The target is a DUF6879 domain-containing protein from Actinomycetes.

Target sequence: MPDFIDDATFGSYFEEFAHVAWRLETRRGYASDRAGERYQLFLAGRLPLDTTRPWCVNVRKQTEQGKRFERVRLVDDPPTEEQRFLFAGAASNNAAGEDIRNMWRADAERVGLPAEDFWLFDSRFALRMHFDSADGYLGAELIDDPAQVLRYCRIRDAAWHHALPREEFGRLLTT

Starting binder: MEDEEEKLKELIERAEEIAKSEDALEKAEELANEYYDDFKEYINKGYFILFVFYLVKDAIRKRER

Backbone model:
Amino acid sequence: MPDFIDDATFGSYFEEFAHVAWRLETRRGYASDRAGERYQLFLAGRLPLDTTRPWCVNVRKQTEQGKRFERVRLVDDPPTEEQRFLFAGAASNNAAGEDIRNMWRADAERVGLPAEDFWLFDSRFALRMHFDSADGYLGAELIDDPAQVLRYCRIRDAAWHHALPREEFGRLLTT
Amino acid sequence: MEDEEEKLKELIERAEEIAKSEDALEKAEELANEYYDDFKEYINKGYFILFVFYLVKDAIRKRER
Repeated sequence: MPDFIDDATFGSYFEEFAHVAWRLETRRGYASDRAGERYQLFLAGRLPLDTTRPWCVNVRKQTEQGKRFERVRLVDDPPTEEQRFLFAGAASNNAAGEDIRNMWRADAERVGLPAEDFWLFDSRFALRMHFDSADGYLGAELIDDPAQVLRYCRIRDAAWHHALPREEFGRLLTT
Repeated sequence: MEDEEEKLKELIERAEEIAKSEDALEKAEELANEYYDDFKEYINKGYFILFVFYLVKDAIRKRER
């Protein structure tokens, strides 16, 4: 079992980074999303735009300083219900200043992106995220070996080059 | 891949050497520009400069401890 960083340390990285926090999201679903109140609101057609959530508050604080929060999410064709939820919910993240882009899973496979969830900070270190077979979050492993960091940088650049901005990807979902 | 590992090792050693100078952070971009052609496949130049910048900055921090 990897040595996982504690929750307080994990959270601190999202305030302490200098330039960019970048995430790849590769799973078909996440247990924490399914368990949340927002998912139930989504299923009821009542998911509001809400930038007052703690994550969005921090995103605004950091992006107002010129830092960037960026992600690429892999999406199945057709999208799962959880992926539709994630797309709908990202409107709040985007309103707070986070650039969440999307990419078809088939395109990610064609490009050779790995099935790894991670956060990459400042091209300096990564947090490799681990999940169980039920999509439950297990923890994050700190990766700061330069060769591994460079590998994550290449994954980020490939994903970011091919991913579509929210508005553009959204048009593909409504056709 | 093996050539890239050797180039990365060389780059790290150069970053450690540059970290000894007073203008190390100013030299970090020059170092990144010197090595970019060896790594440019699938990496944006601005992000590569940031990668090299933190190689140098972390080397400075290690020396000061």

All structures and outcomes here are model predictions, untested by experiment.

Q: The binder's I12, in helix 1, rests on the target's P146, and its Y54, in helix 3, on the target's D122 and R124. True or false: I12T+Y54I is predicted to weaken binding.

A: True, greatly. No reliable bound structure emerges. Lost packing is a plausible cause, but neither edit can be singled out. The starting design remains the template, the best binder so far.

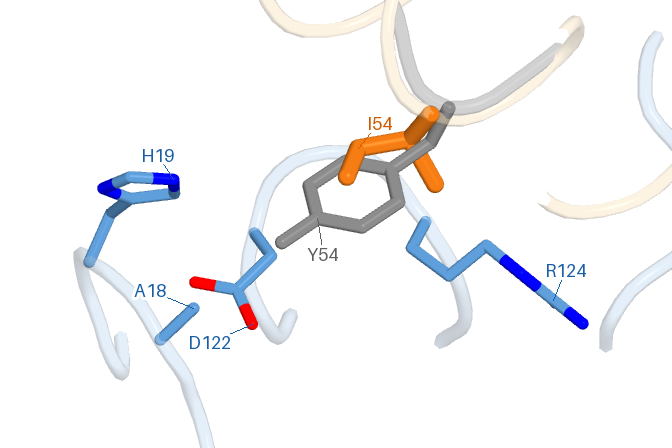
Y54I is shown near the target's H19, D122 and R124, with the old side chain gray, the new one orange and target residues blue. Throughout, dashed lines are the polar contacts of just the one model drawn; the text counts only contacts that most of the models share.

Q: The binder's loop residue N44 makes a backbone hydrogen bond with the target's D157. How does N44S fare against the template?

A: About equally, so the template stays. Serine keeps that bond, which probably depends little on the side chain. The binder's Y47 loses a hydrogen bond to the target's E70 at no evident cost.

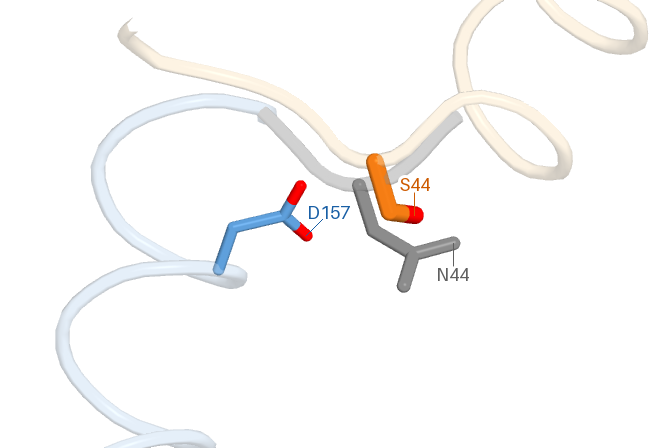
N44S is shown beside the target's D157.

Q: Does N44D, at that same contact with the target's D157, give tighter predicted binding than the template?

A: No, about as tight, and it is not kept. The backbone bond survives, and the two neighboring negative charges appear to be tolerated.

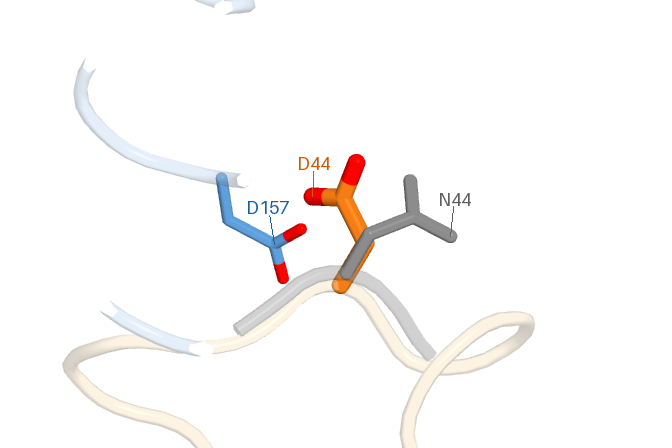
N44D is shown beside the target's D157.

Q: In binder helix 3, Y47 hydrogen-bonds to the target's R68 and E70 and leans on R156, while R61 sits near the target's equally positive R124. Would Y47L+R61D strengthen the modelled grip?

A: Yes, and both edits enter the template. L47 gives up the tyrosine's bonds, stays against R156 and makes a backbone hydrogen bond with the target's S123. D61 only grazes R124. Relief of charge repulsion may help, though the edits are not tested separately.

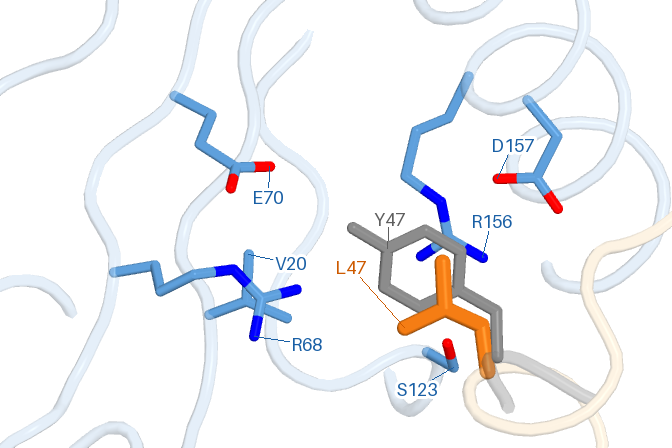
Y47L is shown among the target's R68, E70, S123 and R156.

Q: The binder's D58, in helix 3, forms a salt bridge with the target's R124. True or false: D58H weakens predicted binding.

A: True, so D58 stays. Histidine finds no lasting partner, and the binder's L50 and Y54 slip off the target's S123 and D122, respectively. The salt bridge probably steadies this stretch of helix.

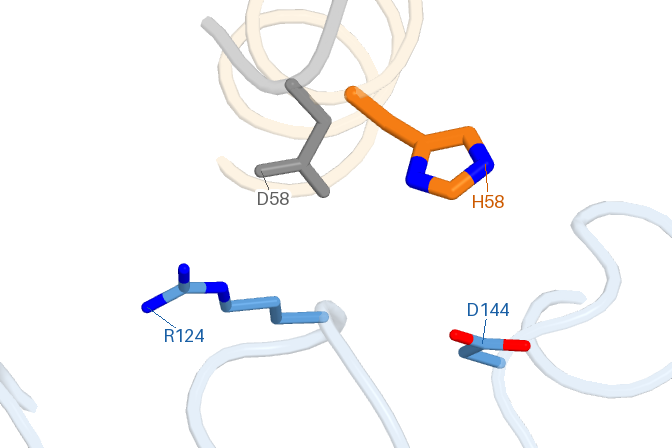
D58H is shown near the target's R124 and D144.

Q: The binder's L47 touches the target's S123 and R156. How does L47N compare with the template?

A: It fares far better and becomes the template. Asparagine loses the backbone bond to S123, but still lies against R156 and adds a hydrogen bond to the target's D157. A side chain that can hydrogen-bond seems to suit these charged surroundings better than leucine.

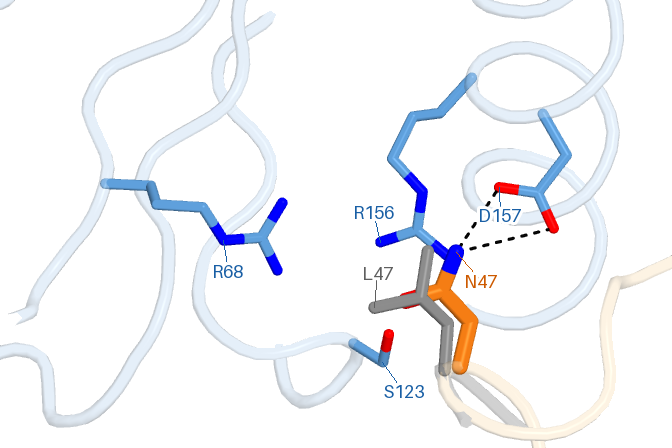
L47N is shown among the target's S123, R156 and D157.

Q: The binder's L8, in helix 1, began against the target's A147 and L150, and its L50, in helix 3, against the target's H19, D122 and S123. Is L8F+L50K predicted to bind more tightly?

A: No, less tightly, and both are dropped. F8 additionally reaches the target's P146, while K50 loses the leucine's packing and approaches the target's positive R68. That repulsion could be responsible, but so could the bulkier F8.

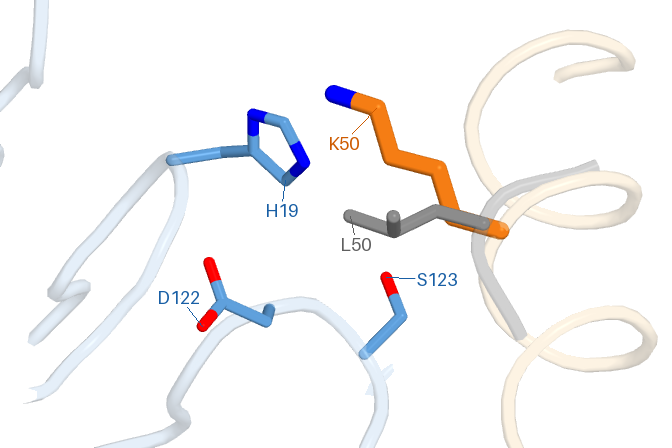
L50K is shown near the target's H19, D122 and S123.

Q: Would D58Y, replacing the binder's salt-bridge partner for the target's R124, strengthen the computed grip?

A: No, it weakens it greatly, and the template stands. Tyrosine settles against the target's P146 instead. As with histidine, a ring seems a poor substitute for the negative charge.

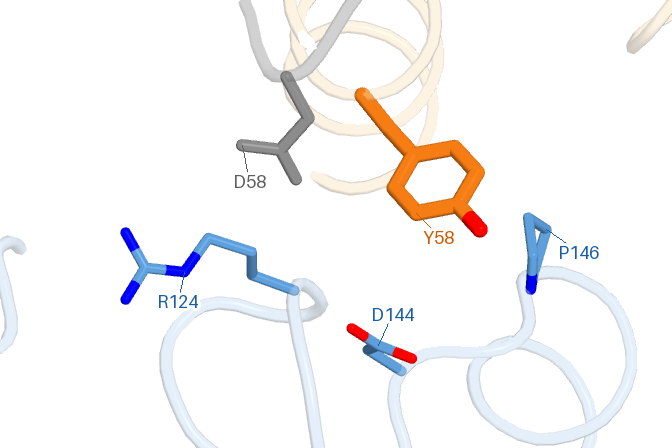
D58Y is shown near the target's R124, D144 and P146.

Q: The binder's F51, in helix 3, nestles against the target's P146, V149 and L150. True or false: F51T lowers predicted affinity.

A: True, sharply, so F51 stays. The binder no longer has a dependable placement. Threonine is probably too small and polar to cover this hydrophobic patch.

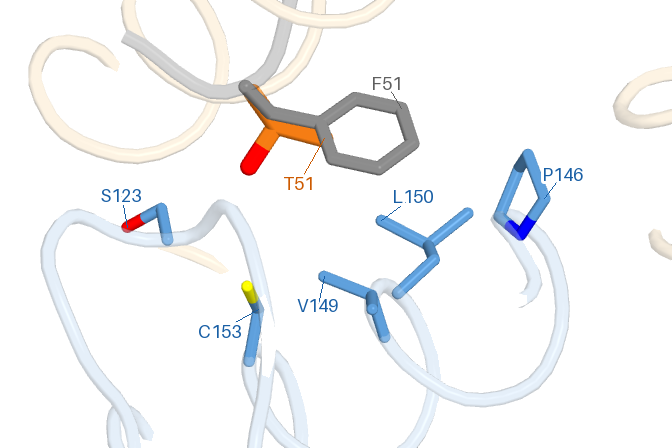
F51T is shown facing the target's P146, V149 and L150.

Q: The binder's I12 touches the target's P146, and its N47 meets the target's R156 and D157. How does I12L+N47L fare?

A: Far worse, and neither is kept. L12 still touches P146, while L47 trades the D157 bond for the backbone bond to the target's S123. Undoing the earlier L47N gain could explain the drop, leaving the effect of I12L uncertain.

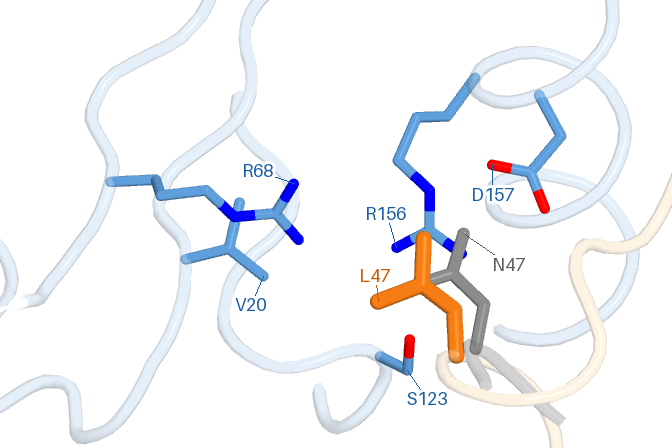
N47L is shown among the target's S123, R156 and D157.

Q: The binder's Y54 lies against the target's D122 and R124. Does Y54H bind more tightly in the model?

A: No, far less tightly, so tyrosine stays. Histidine touches the same residues, so the contacts do not explain the loss. Its smaller ring may cover them less well.

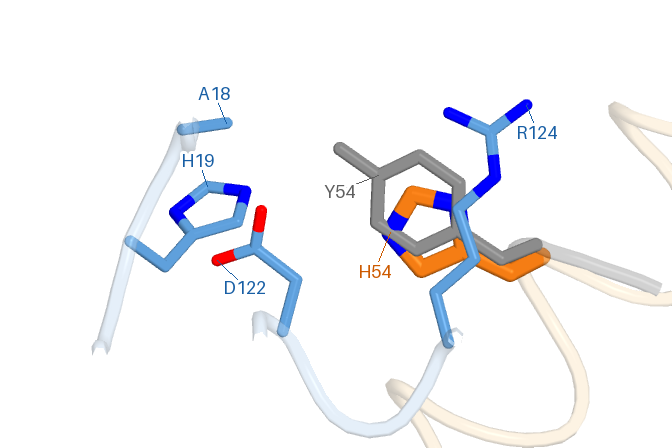
Y54H is shown near the target's H19, D122 and R124.

Q: The binder's loop residue I43 rests on the target's C153. Would I43P strengthen predicted binding?

A: No, it weakens it and is set aside. Proline touches the target's D157 instead, and the binder's N44 loses its backbone bond there, although the binder's Y42 gains contact with the target's L150 and C153. The rigid proline may reshape the loop unfavorably.

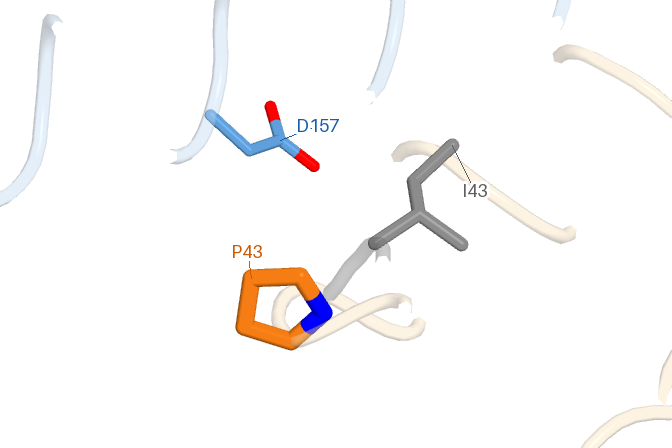
I43P is shown near the target's D157, with the old binder laid onto the new pose.

Q: The binder's N47 leans on the target's R156 and hydrogen-bonds to D157. True or false: N47H weakens modelled binding.

A: False; it barely shifts, and N47 stays. Histidine hydrogen-bonds to both residues and makes a backbone bond with the target's S123. Another polar side chain apparently serves, but extra contacts need not bring a gain.

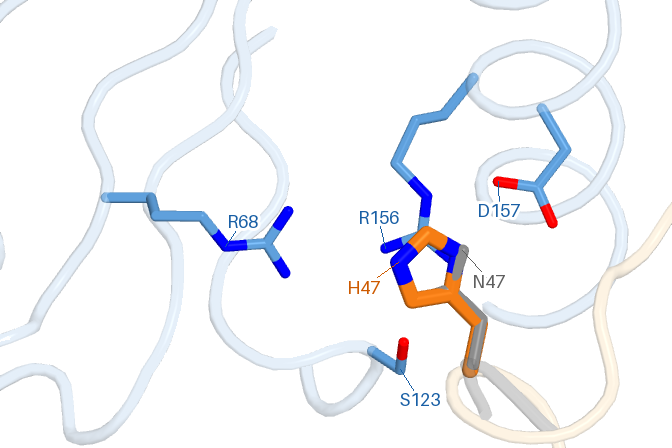
N47H is shown among the target's S123, R156 and D157.

Q: With the binder's I43 on the target's C153, and its N47 at the target's R156 and D157, how does I43T+N47Y compare?

A: About equally, leaving the template unchanged. T43 only brushes the target, while Y47 lies against the target's V20 and R156 and hydrogen-bonds to R68. The binder's N44 loses its backbone bond to D157, but its Y42 gains one with the target's R154. Gains and losses may cancel.

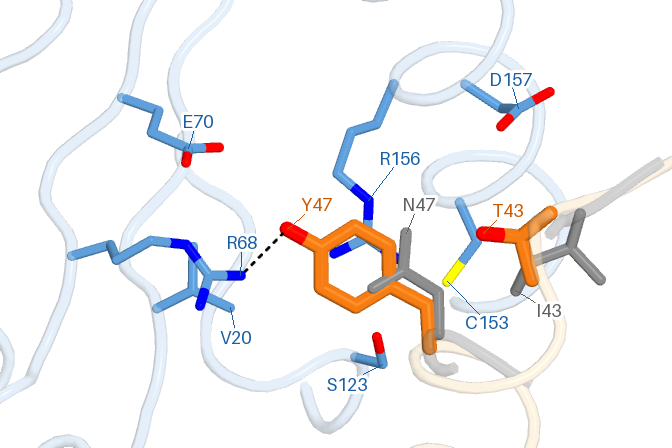
I43T+N47Y is shown near the target's V20, R68, C153, R156 and D157.

Q: The binder's L50 began against the target's H19, D122 and S123. Is L50E predicted to bind more tightly than the template?

A: Yes, and it joins the template. Glutamate packs against D122 and S123 and hydrogen-bonds to S123. That bond may outweigh the cost of sitting near the negative D122.

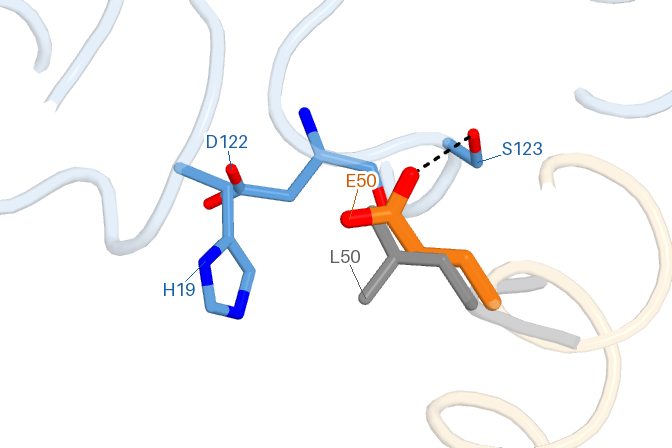
L50E is shown near the target's H19, D122 and S123.

Q: The binder's E4, in helix 1, forms a salt bridge with the target's R154. Would E4F strengthen the computed grip?

A: No, it weakens it greatly, so E4 stays. Phenylalanine rests on the target's L150, and the binder's I43 gains some packing. However, the binder's F39 and E41 lose backbone bonds to R154, and its D61 loses a salt bridge that the template makes with the target's R124. E4 may hold R154 in place for its other partners.

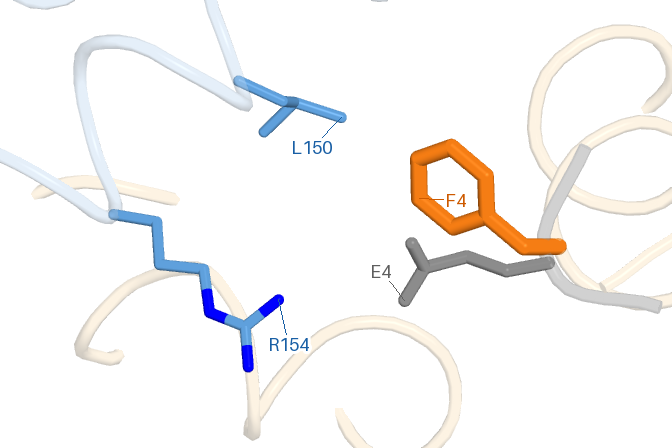
E4F is shown near the target's L150 and R154.

Q: The binder's loop residue E41 makes a backbone hydrogen bond with the target's R154. True or false: E41D weakens predicted binding.

A: False; it hardly changes, and the edit is not kept. The bond persists, probably indifferent to side-chain length, and the binder's I43 gains contact with the target's C153.

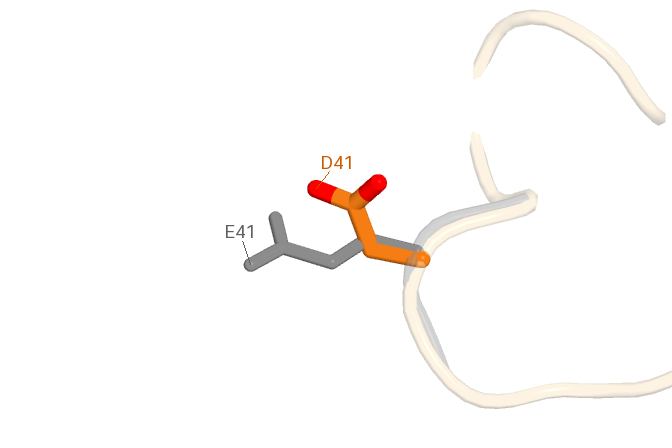
E41D is shown with no target residue close enough to be drawn.

The best design overall carries Y47N+L50E+R61D and is predicted to bind far better than the start, with a confidently modelled interface.

Final binder: MEDEEEKLKELIERAEEIAKSEDALEKAEELANEYYDDFKEYINKGNFIEFVFYLVKDAIDKRER

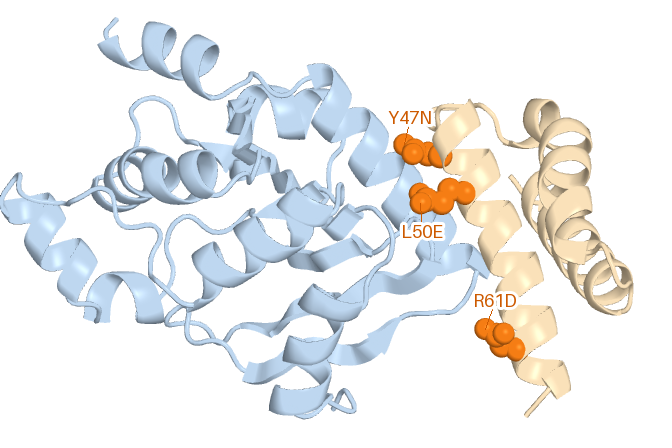
The final complex is shown with the target pale blue, the binder pale orange and the side chains that differ from the start as orange spheres.

The predictions favor a hydrophobic center flanked by polar partners. The binder's F51 covers the target's P146, V149 and L150, with binder residues L8, I12, F39 and L55 packing around the same target helix. Binder position 54 prefers tyrosine against the target's D122 and R124.

Acidic side chains are favored at binder position 4, facing the target's R154, and at 58, facing R124. The binder's D61 also pairs with R124, though its benefit is never isolated. Binder position 47 suits a hydrogen-bonding side chain such as asparagine or histidine near the target's R156 and D157, and position 50 suits glutamate bonded to the target's S123. Binder positions 41 and 44 make backbone bonds and tolerate the small polar swaps tried.

The predictions argue against shrinking the binder's F51 or Y54, replacing its E4 or D58 with rings, and placing leucine at 47 or proline at 43.